# Nanobody design against a restriction endonuclease S subunit

The target was restriction endonuclease subunit S from Gammaproteobacteria, possibly a single domain of it. Its site combined two neighbouring arginines with hydrophobic side chains and serine-bearing loops.

Target sequence: MTDKQTVKFGDICKEVKLTTKDPIGDGYERYIGLEHLDSGSLKIKRWGSIIEDNPSFTRVFKKGQILFGKRRPYLRKAAVAEFDGICSSDILVLDVKDNKVNFELFYYLVKSEAVWAEAIRSSSGSLSPRTKFKSLANVEFKLPSSSELVSISNFLHNSSLVV

Starting nanobody (VHH): QVQLQESGGGSVQAGGSLRLSCVASGSIFNAYAMDWYRQAPGKQRELVAGIDITGLKNYGDFVKGRFTISRDNAKNTVYLQMDSLKPEDTAVYYCAADVLGYNGQYTDYWGHGTQVTVSS

The predicted pose of the binder on its target:
Amino acid sequence: MTDKQTVKFGDICKEVKLTTKDPIGDGYERYIGLEHLDSGSLKIKRWGSIIEDNPSFTRVFKKGQILFGKRRPYLRKAAVAEFDGICSSDILVLDVKDNKVNFELFYYLVKSEAVWAEAIRSSSGSLSPRTKFKSLANVEFKLPSSSELVSISNFLHNSSLVV
Amino acid sequence: QVQLQESGGGSVQAGGSLRLSCVASGSIFNAYAMDWYRQAPGKQRELVAGIDITGLKNYGDFVKGRFTISRDNAKNTVYLQMDSLKPEDTAVYYCAADVLGYNGQYTDYWGHGTQVTVSS
């Protein structure tokens, strides 16, 4: 198969809307606010302590999901979760939609200029500049054929350790 | 409960320079981000520049290296140095601050704006 396919970001991933009313009772220890996320790196380096800081957050994330800063998206803050926790409502929690090609393609698309340009564009003109997953879900990509996707995924897997 | 006061606006000839200042006062705990926006008559408000508490900066595409944002965290003040001004830069310039509260929630505060007029 050599045909290229157009896919939407919303075909690859979904917004997760899991919440908790009792973070400590549900076993969560760490929280993520926008101040903990870095620009240009998906690695988590900082977090808060729920017991020490008593945040008012209720949104739940799980290890492997993406934490995407939707407030002032020109700051380009996102990370891959390395633990389960709770986060600010100013963070979109994203996960793969079923058994898509692999997590490396998902993470690569999250870093793409196309996704961030739309986040910035859709956040403009308001007193509280933020994007919505609905806007990001409509971003389109032209993906190579299945054999080309395997080659790209293998290349990203072999080189993604430096990103 | 946070108040933002812009200053430094005015009229200048094309090619000239202005420096805007914005001081945050009231019950404030280090603004997470401070921004400059502008709005020309009949246009939507647009981001001019933003700077977070760590000094990470961003500029609108139209800036093209002509403006520089900076901040003094000890004074809760953000600055916008505007050089090589063009008539297209004529607008009301607004200061904004994004403040992290004790509960971990962010709140936006806005100044009243300062007029910048660039004549050809």

Numbering runs sequentially along each chain and follows no antibody scheme. Residues belong to the binder unless marked as the target's. All structures and outcomes were computed predictions, and none was confirmed by experiment.

In the starting design, Asp35, Asp98 and Asp108 formed an acidic cluster around target Arg71 and Arg72. The binder's CDR2 loop lay against target Tyr74 and Leu75, CDR3 reached target Leu34, Glu35 and Ser56, and the framework met target Leu127.

Variant 1. Aspartate 108 was changed to tyrosine in CDR3. The aspartate had formed salt bridges with target Arg71 and Arg72 and a hydrogen bond to target Ser128. The binder with this substitution was predicted to be a comparable hit to the starting design, which was kept. Tyr108 rested on target Pro129, and Tyr32 and Ala33 settled against target Arg72, which also lost its salt bridge to Asp35. The added packing may have offset the lost charge pairs.

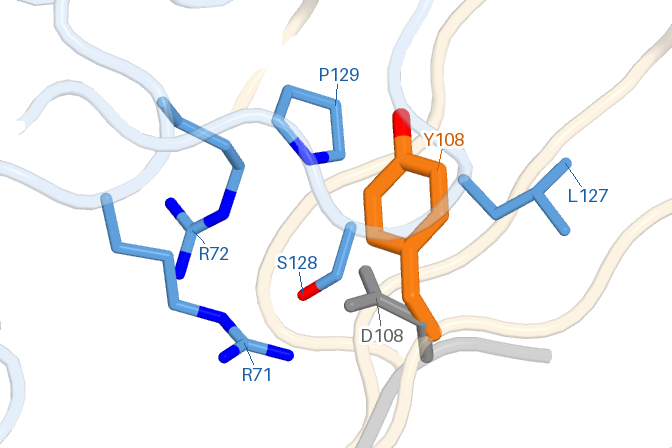
Aspartate 108 (gray) to tyrosine (orange), with target Arg71, Arg72, Ser128 and Pro129 in blue. Throughout, dashed lines are the polar contacts of just the one model drawn; some don't hold up in repeat predictions, and the text doesn't count them.

Variant 2. Tyrosine 32 was changed to serine in CDR1, and glutamine 105 to glutamate in CDR3. Tyr32 had contacted target Leu34, Glu35 and Lys77, while Gln105 had hydrogen-bonded to target Ser56. By the model's reckoning, this variant was a stronger binder than the starting design, and both substitutions were kept. Ser32 made no lasting contact, but Glu105 lay against target Phe57 and hydrogen-bonded to target Ser88, despite the like charge of target Asp90 nearby. Those contacts may have helped, although neither substitution was tested alone.

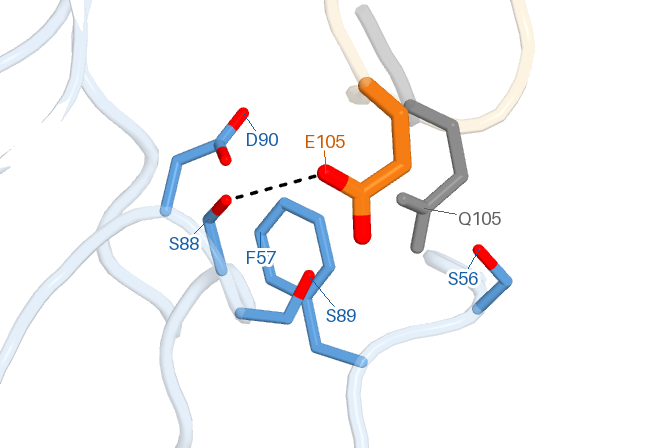
Glutamine 105 to glutamate, with target Ser56, Phe57, Ser88 and Asp90.

Variant 3. Asparagine 103 was changed to serine in CDR3, where its backbone had hydrogen-bonded to target Ser56. Our model estimated that this boosted binding, so it was carried forward. Ser103 added a bond between its main chain and that of target Ser56, and Glu105 gained hydrogen bonds to target Ser89. The smaller side chain may have helped the loop settle, though asparagine had made the same main-chain bond in the starting design.

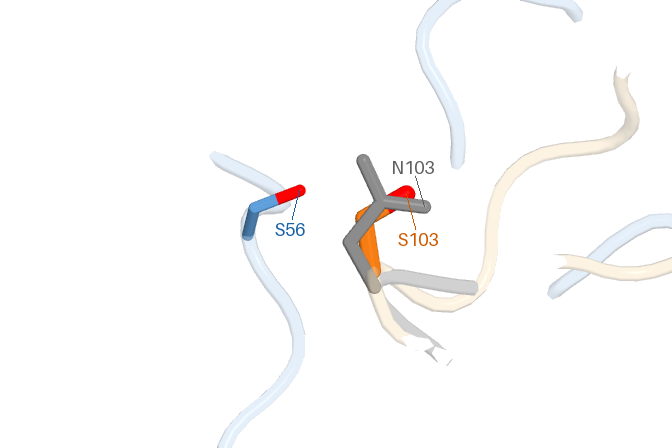
Asparagine 103 to serine, beside target Ser56.

Variant 4. The substitutions were alanine 33 to isoleucine in CDR1, glycine 50 to aspartate in CDR2 and aspartate 98 to threonine in CDR3. Ala33 had grazed target Arg72 and Tyr74, Gly50 had grazed that tyrosine, and Asp98 had paired with both target arginines. This binder was predicted to be a far weaker hit than the best design so far and was dropped. The model could not place it reliably. Lost salt bridges or crowding at two small positions were plausible causes that could not be separated.

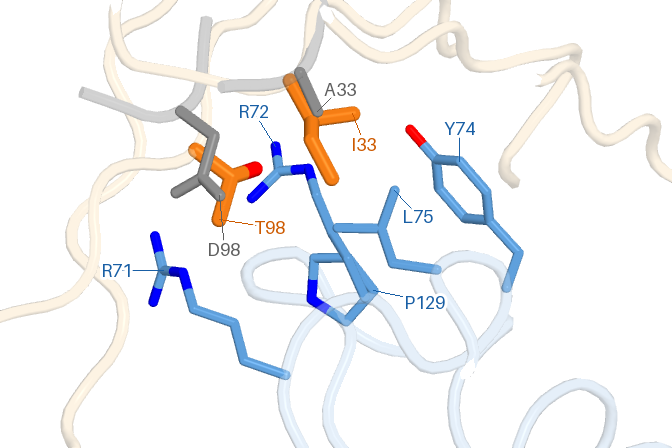
Aspartate 98 to threonine and alanine 33 to isoleucine, overlaid on the earlier pose, with target Arg71, Arg72 and Tyr74.

Variant 5. Threonine 107 was changed to glutamate in CDR3, where it had only brushed target Arg71. By the model's reckoning, the variant bound more strongly than the best design so far and replaced it. Glu107 was just as marginal a contact, while Asp108 gained packing against target Ser128. Extra negative charge near the target arginines may have helped, but the contacts explained little.

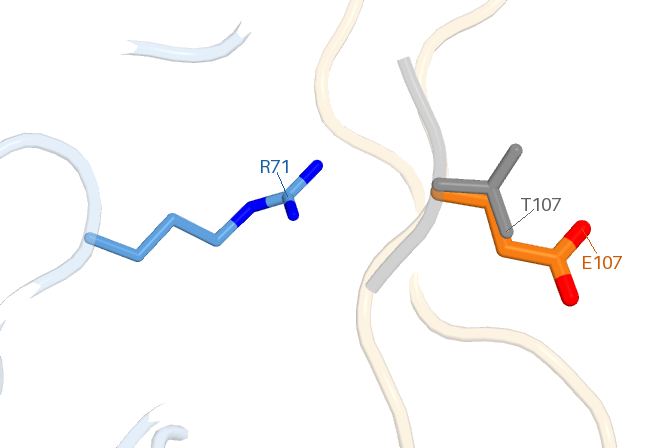
Threonine 107 to glutamate, near target Arg71.

Variant 6. Lysine 57 was changed to threonine and asparagine 58 to phenylalanine in CDR2, along with tyrosine 106 to proline in CDR3. Lys57 had skimmed target Tyr74, Asn58 had rested on it, and Tyr106 had lain across target Leu34, Glu35 and Arg71. Our model estimated that the combination greatly diminished binding, and it was discarded. Thr57 made no stable contact, and Phe58 met target Tyr74 and Ile120. Pro106 touched only target Arg71 and lost the backbone hydrogen bond to it. Replacing a broad aromatic ring with backbone-constraining proline was the likeliest cause, though it was not isolated.

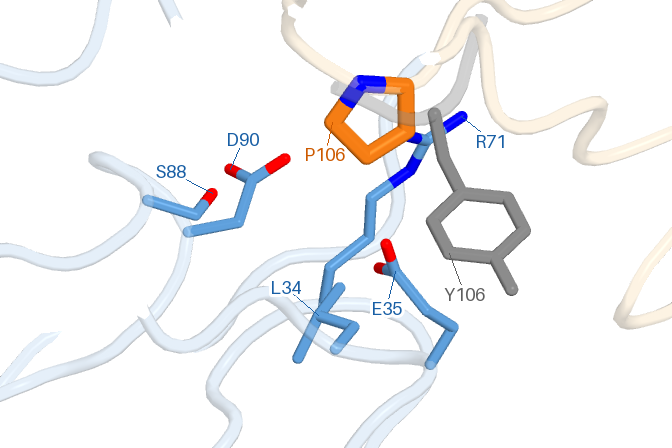
Tyrosine 106 to proline, with target Leu34, Glu35 and Arg71.

Variant 7. The substitutions were aspartate 35 to glutamine in CDR1, glycine 50 to tryptophan in CDR2 and serine 103 to arginine in CDR3. Asp35 had paired with target Arg72, Gly50 had lightly touched target Tyr74, and Ser103 had shared a main-chain bond with target Ser56. The resulting binder was a far weaker predicted hit than the best design so far and was not kept. No dependable pose emerged. Removing an acid and adding a base may have suited the arginine-bearing site poorly, and tryptophan may have lacked room.

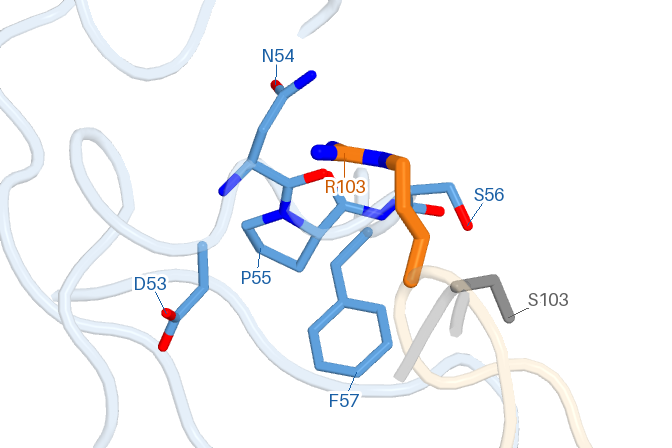
Serine 103 to arginine, overlaid on the earlier pose, with target Asp53 through Phe57.

Variant 8. Leucine 56 was changed to isoleucine, lysine 57 to isoleucine and asparagine 58 to phenylalanine, all in CDR2. Leu56 and Asn58 had pressed against target Tyr74, which Lys57 scarcely reached. By the model's reckoning, this variant was a stronger binder, and it became the best design so far. Phe58 spanned target Tyr74 and Ile120, and framework Leu47 also met that tyrosine. Ile56 made only glancing contacts and Ile57 no persistent ones. An aromatic ring plausibly suited this hydrophobic patch, but the credit belonged to the set.

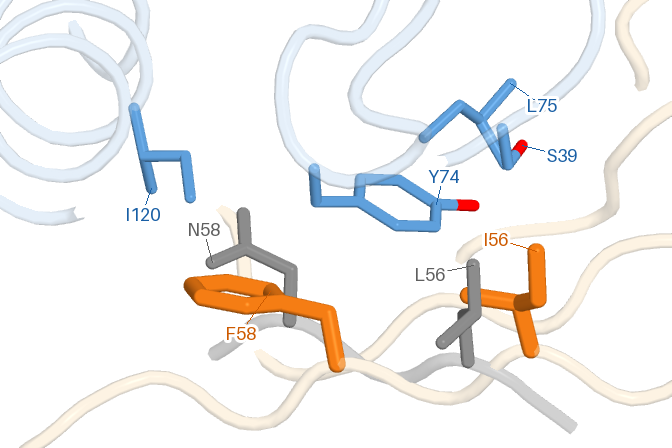
Leucine 56 to isoleucine and asparagine 58 to phenylalanine, with target Ser39, Tyr74, Leu75 and Ile120.

Variant 9. Alanine 33 was changed to valine in CDR1, and glycine 101 to glutamine in CDR3. Ala33 had grazed target Arg72 and Tyr74, while Gly101 had no regular partner. Our model estimated that binding was essentially unchanged, and neither substitution was kept. Val33 fitted against target Arg72 and Leu75, and Gln101 stayed free. The binder shifted, with Asp52 leaving target Leu75 for a salt bridge to target Lys77, Phe58 leaving target Ile120 and Arg45 leaving target Leu127. Gains and losses apparently balanced.

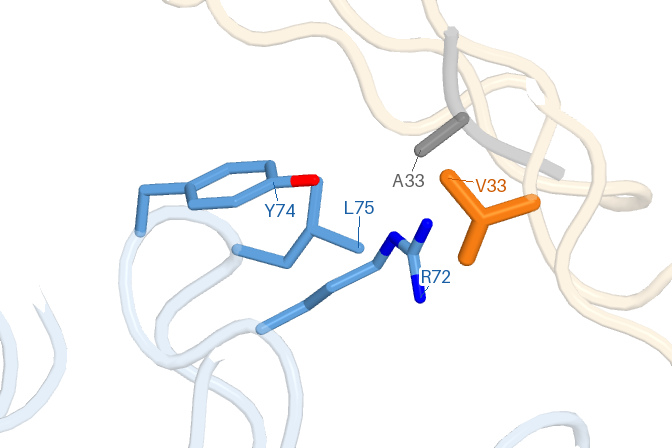
Alanine 33 to valine, with target Arg72, Tyr74 and Leu75.

Variant 10. Aspartate 98 and tyrosine 106, both in CDR3, were each changed to glutamate. Asp98 had bridged the target arginines, and Tyr106 had covered target Leu34, Glu35 and Arg71. The binder with this pair was predicted to be a weaker hit than the best design so far and was set aside. Glu98 preserved both salt bridges, whereas Glu106 kept target Leu34 and Arg71 but lost target Glu35. Asp108 also lost its bond to target Ser128. Repulsion between Glu106 and target Glu35 may have contributed, as may the longer side chain at 98.

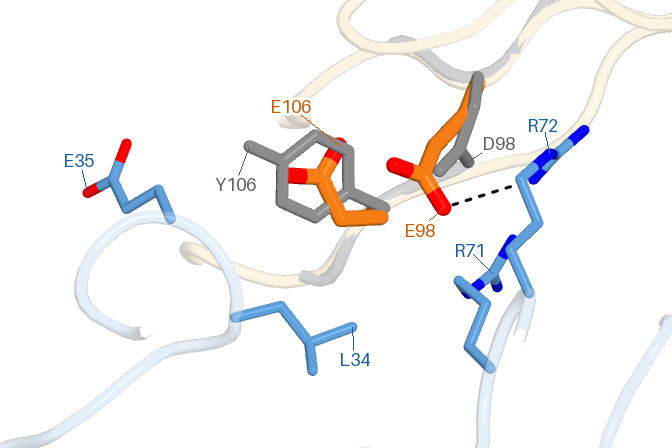
Tyrosine 106 and aspartate 98 to glutamate, with target Leu34, Glu35, Arg71 and Arg72.

Variant 11. Aspartate 35 was changed to asparagine in CDR1. It had made a salt bridge with target Arg72 and a hydrogen bond to target Tyr74. By the model's reckoning, the variant was a weaker binder than the best design so far, so aspartate stayed. Asn35 retained the hydrogen bond but lost the salt bridge, and Tyr37 gained a hydrogen bond to target Arg72. Because asparagine has nearly the same shape as aspartate, the result suggested that the charge itself mattered.

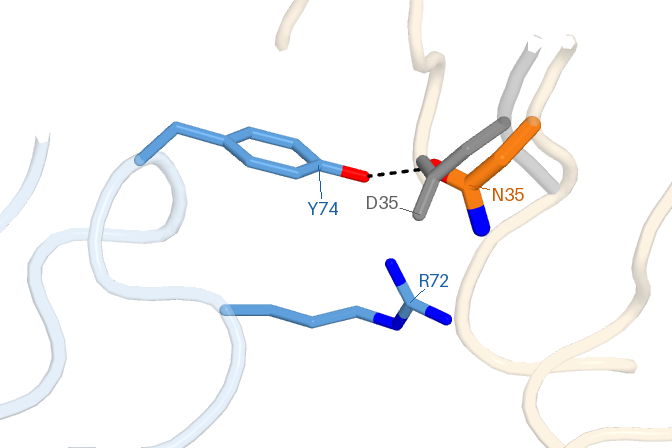
Aspartate 35 to asparagine, with target Arg72 and Tyr74.

Variant 12. Glycine 101 was changed to glutamine, this time alone, at a CDR3 position with no sustained target contact. Our model estimated that this did not appreciably change binding, and glycine was retained. Gln101 found no partner either, which probably explained the lack of effect.

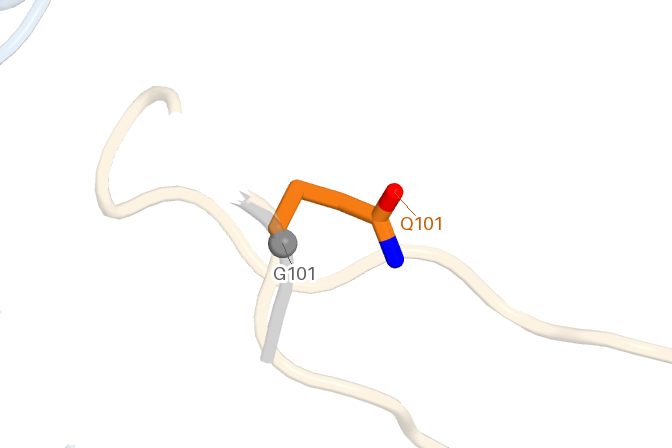
Glycine 101 to glutamine, with no target residue near enough to draw.

Variant 13. Threonine 54 was changed to glycine in CDR2, where it had made no consistent target contact. The binder with Gly54 was predicted to be a weaker hit than the best design so far and was dropped. Gly54 also stayed clear of the target, but the pose moved. Asp52 traded target Leu75 for target Lys77, Phe58 left target Ile120, and Ser103 lost its main-chain bond to target Ser56. Flexible glycine may have loosened a loop that positioned other residues.

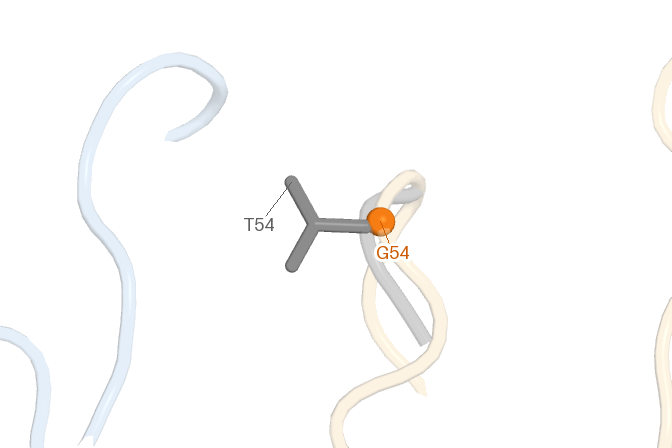
Threonine 54 to glycine, with the old binder overlaid on the new pose and no target residue near enough to draw.

Variant 14. Serine 103 was changed back to asparagine, and glycine 104 to lysine, in CDR3. Ser103 had bonded to the main chain of target Ser56, and Gly104 had brushed target Phe57. By the model's reckoning, this variant was about as good a binder as the best design so far, which stood. Asn103 kept the main-chain bond, and Lys104 lay along target Tyr31, Asp53, Pro55 and Phe57. These added contacts may have been worth little, or may have offset the loss of serine.

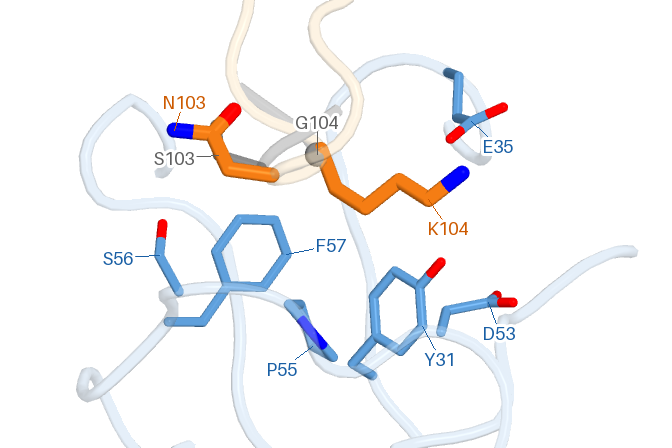
Glycine 104 to lysine and serine 103 to asparagine, with target Tyr31, Asp53, Pro55, Ser56 and Phe57.

Variant 15. Alanine 33 was changed to leucine in CDR1, with serine 103 to threonine and aspartate 108 to glycine in CDR3. Ala33 had skimmed target Arg72 and Tyr74, Ser103 had bonded to target Ser56, and Asp108 had engaged target Arg71, Arg72 and Ser128. Our model estimated that these substitutions diminished binding, and none was kept. In a shifted pose, Leu33 met target Arg72 and Leu75, Thr103 lost the main-chain bond, and Phe58 left target Ile120. Unlike tyrosine earlier, Gly108 offered almost no packing in return for the salt bridges, which was one possible cause among several.

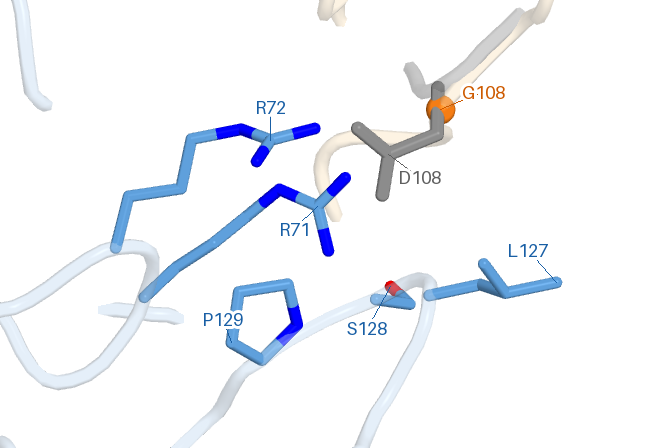
Aspartate 108 to glycine, with target Arg71, Arg72, Ser128 and Pro129.

Variant 16. Asparagine 30 was changed to glycine and alanine 33 to valine in CDR1, with aspartate 52 to serine in CDR2. Asn30 had no stable partner, Ala33 had grazed target Arg72 and Tyr74, and Asp52 had rested on target Leu75. This binder was predicted to be a comparable hit to the best design so far and was not adopted. Gly30 remained free, Ser52 hardly reached target Leu75, and Val33 lay against target Arg72 and Leu75. Valine may have replaced the packing given up at 52.

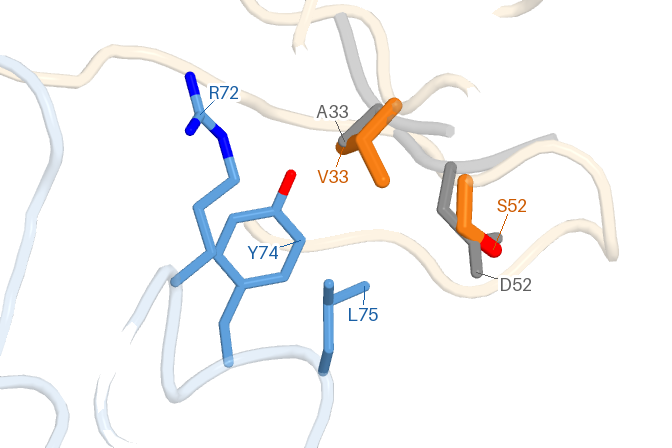
Alanine 33 to valine and aspartate 52 to serine, with target Arg72, Tyr74 and Leu75.

Variant 17. Alanine 33 was changed to glutamate in CDR1, where it had lightly touched target Arg72 and Tyr74. By the model's reckoning, the variant was a far weaker binder than the best design so far, and alanine stayed. There was no reliable pose from which to read contacts. Since valine had been tolerated, a longer, charged side chain probably fitted poorly beside target Tyr74 and Leu75 and the binder's own acidic cluster.

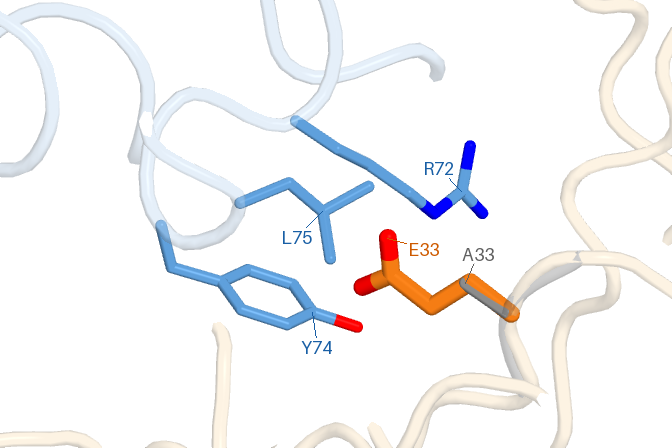
Alanine 33 to glutamate, overlaid on the earlier pose, with target Arg72, Tyr74 and Leu75.

The best design overall was variant 8, which had a confidently modelled interface and was predicted to bind far better than the starting design. It differed from the start in carrying Ser32, Ile56, Ile57, Phe58, Ser103, Glu105 and Glu107.

Final sequence: QVQLQESGGGSVQAGGSLRLSCVASGSIFNASAMDWYRQAPGKQRELVAGIDITGIIFYGDFVKGRFTISRDNAKNTVYLQMDSLKPEDTAVYYCAADVLGYSGEYEDYWGHGTQVTVSS

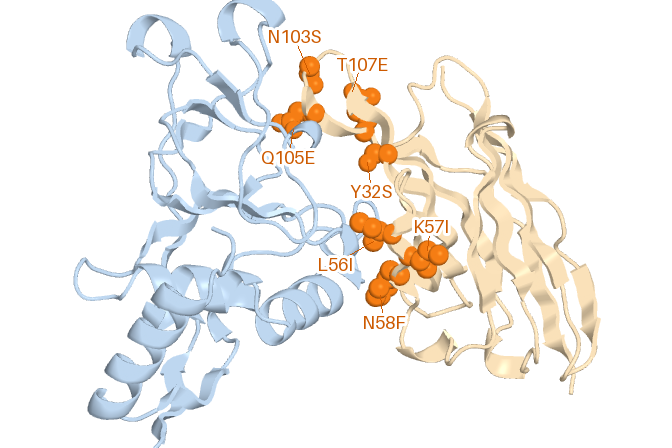
The final complex, with the target in pale blue, the binder in pale orange and side chains that differ from the start as orange spheres.

For this target, the predictions favored an acidic core surrounded by hydrophobic packing. Asp35, Asp98 and Asp108 engaged the target's arginine pair. The evidence for charge was clearest at 35, whereas 108 also tolerated tyrosine, and a further acid at 107 helped. Around this core, the preferred design placed aromatic Phe58 on target Tyr74 and Ile120, aromatic Tyr106 across target Leu34, Glu35 and Arg71, and framework Arg45 and Trp110 on target Leu127. Small, polar Ser103 and acidic Glu105 supplied hydrogen bonds to the target's serine-bearing loops.

The predictions favored keeping position 33 small and nonpolar, and they disfavored glutamate there, neutral asparagine at 35 and glycine at 54. Larger residues at 50, threonine at 98, proline or glutamate at 106 and glycine at 108 also looked worth avoiding, although each was seen only alongside other substitutions.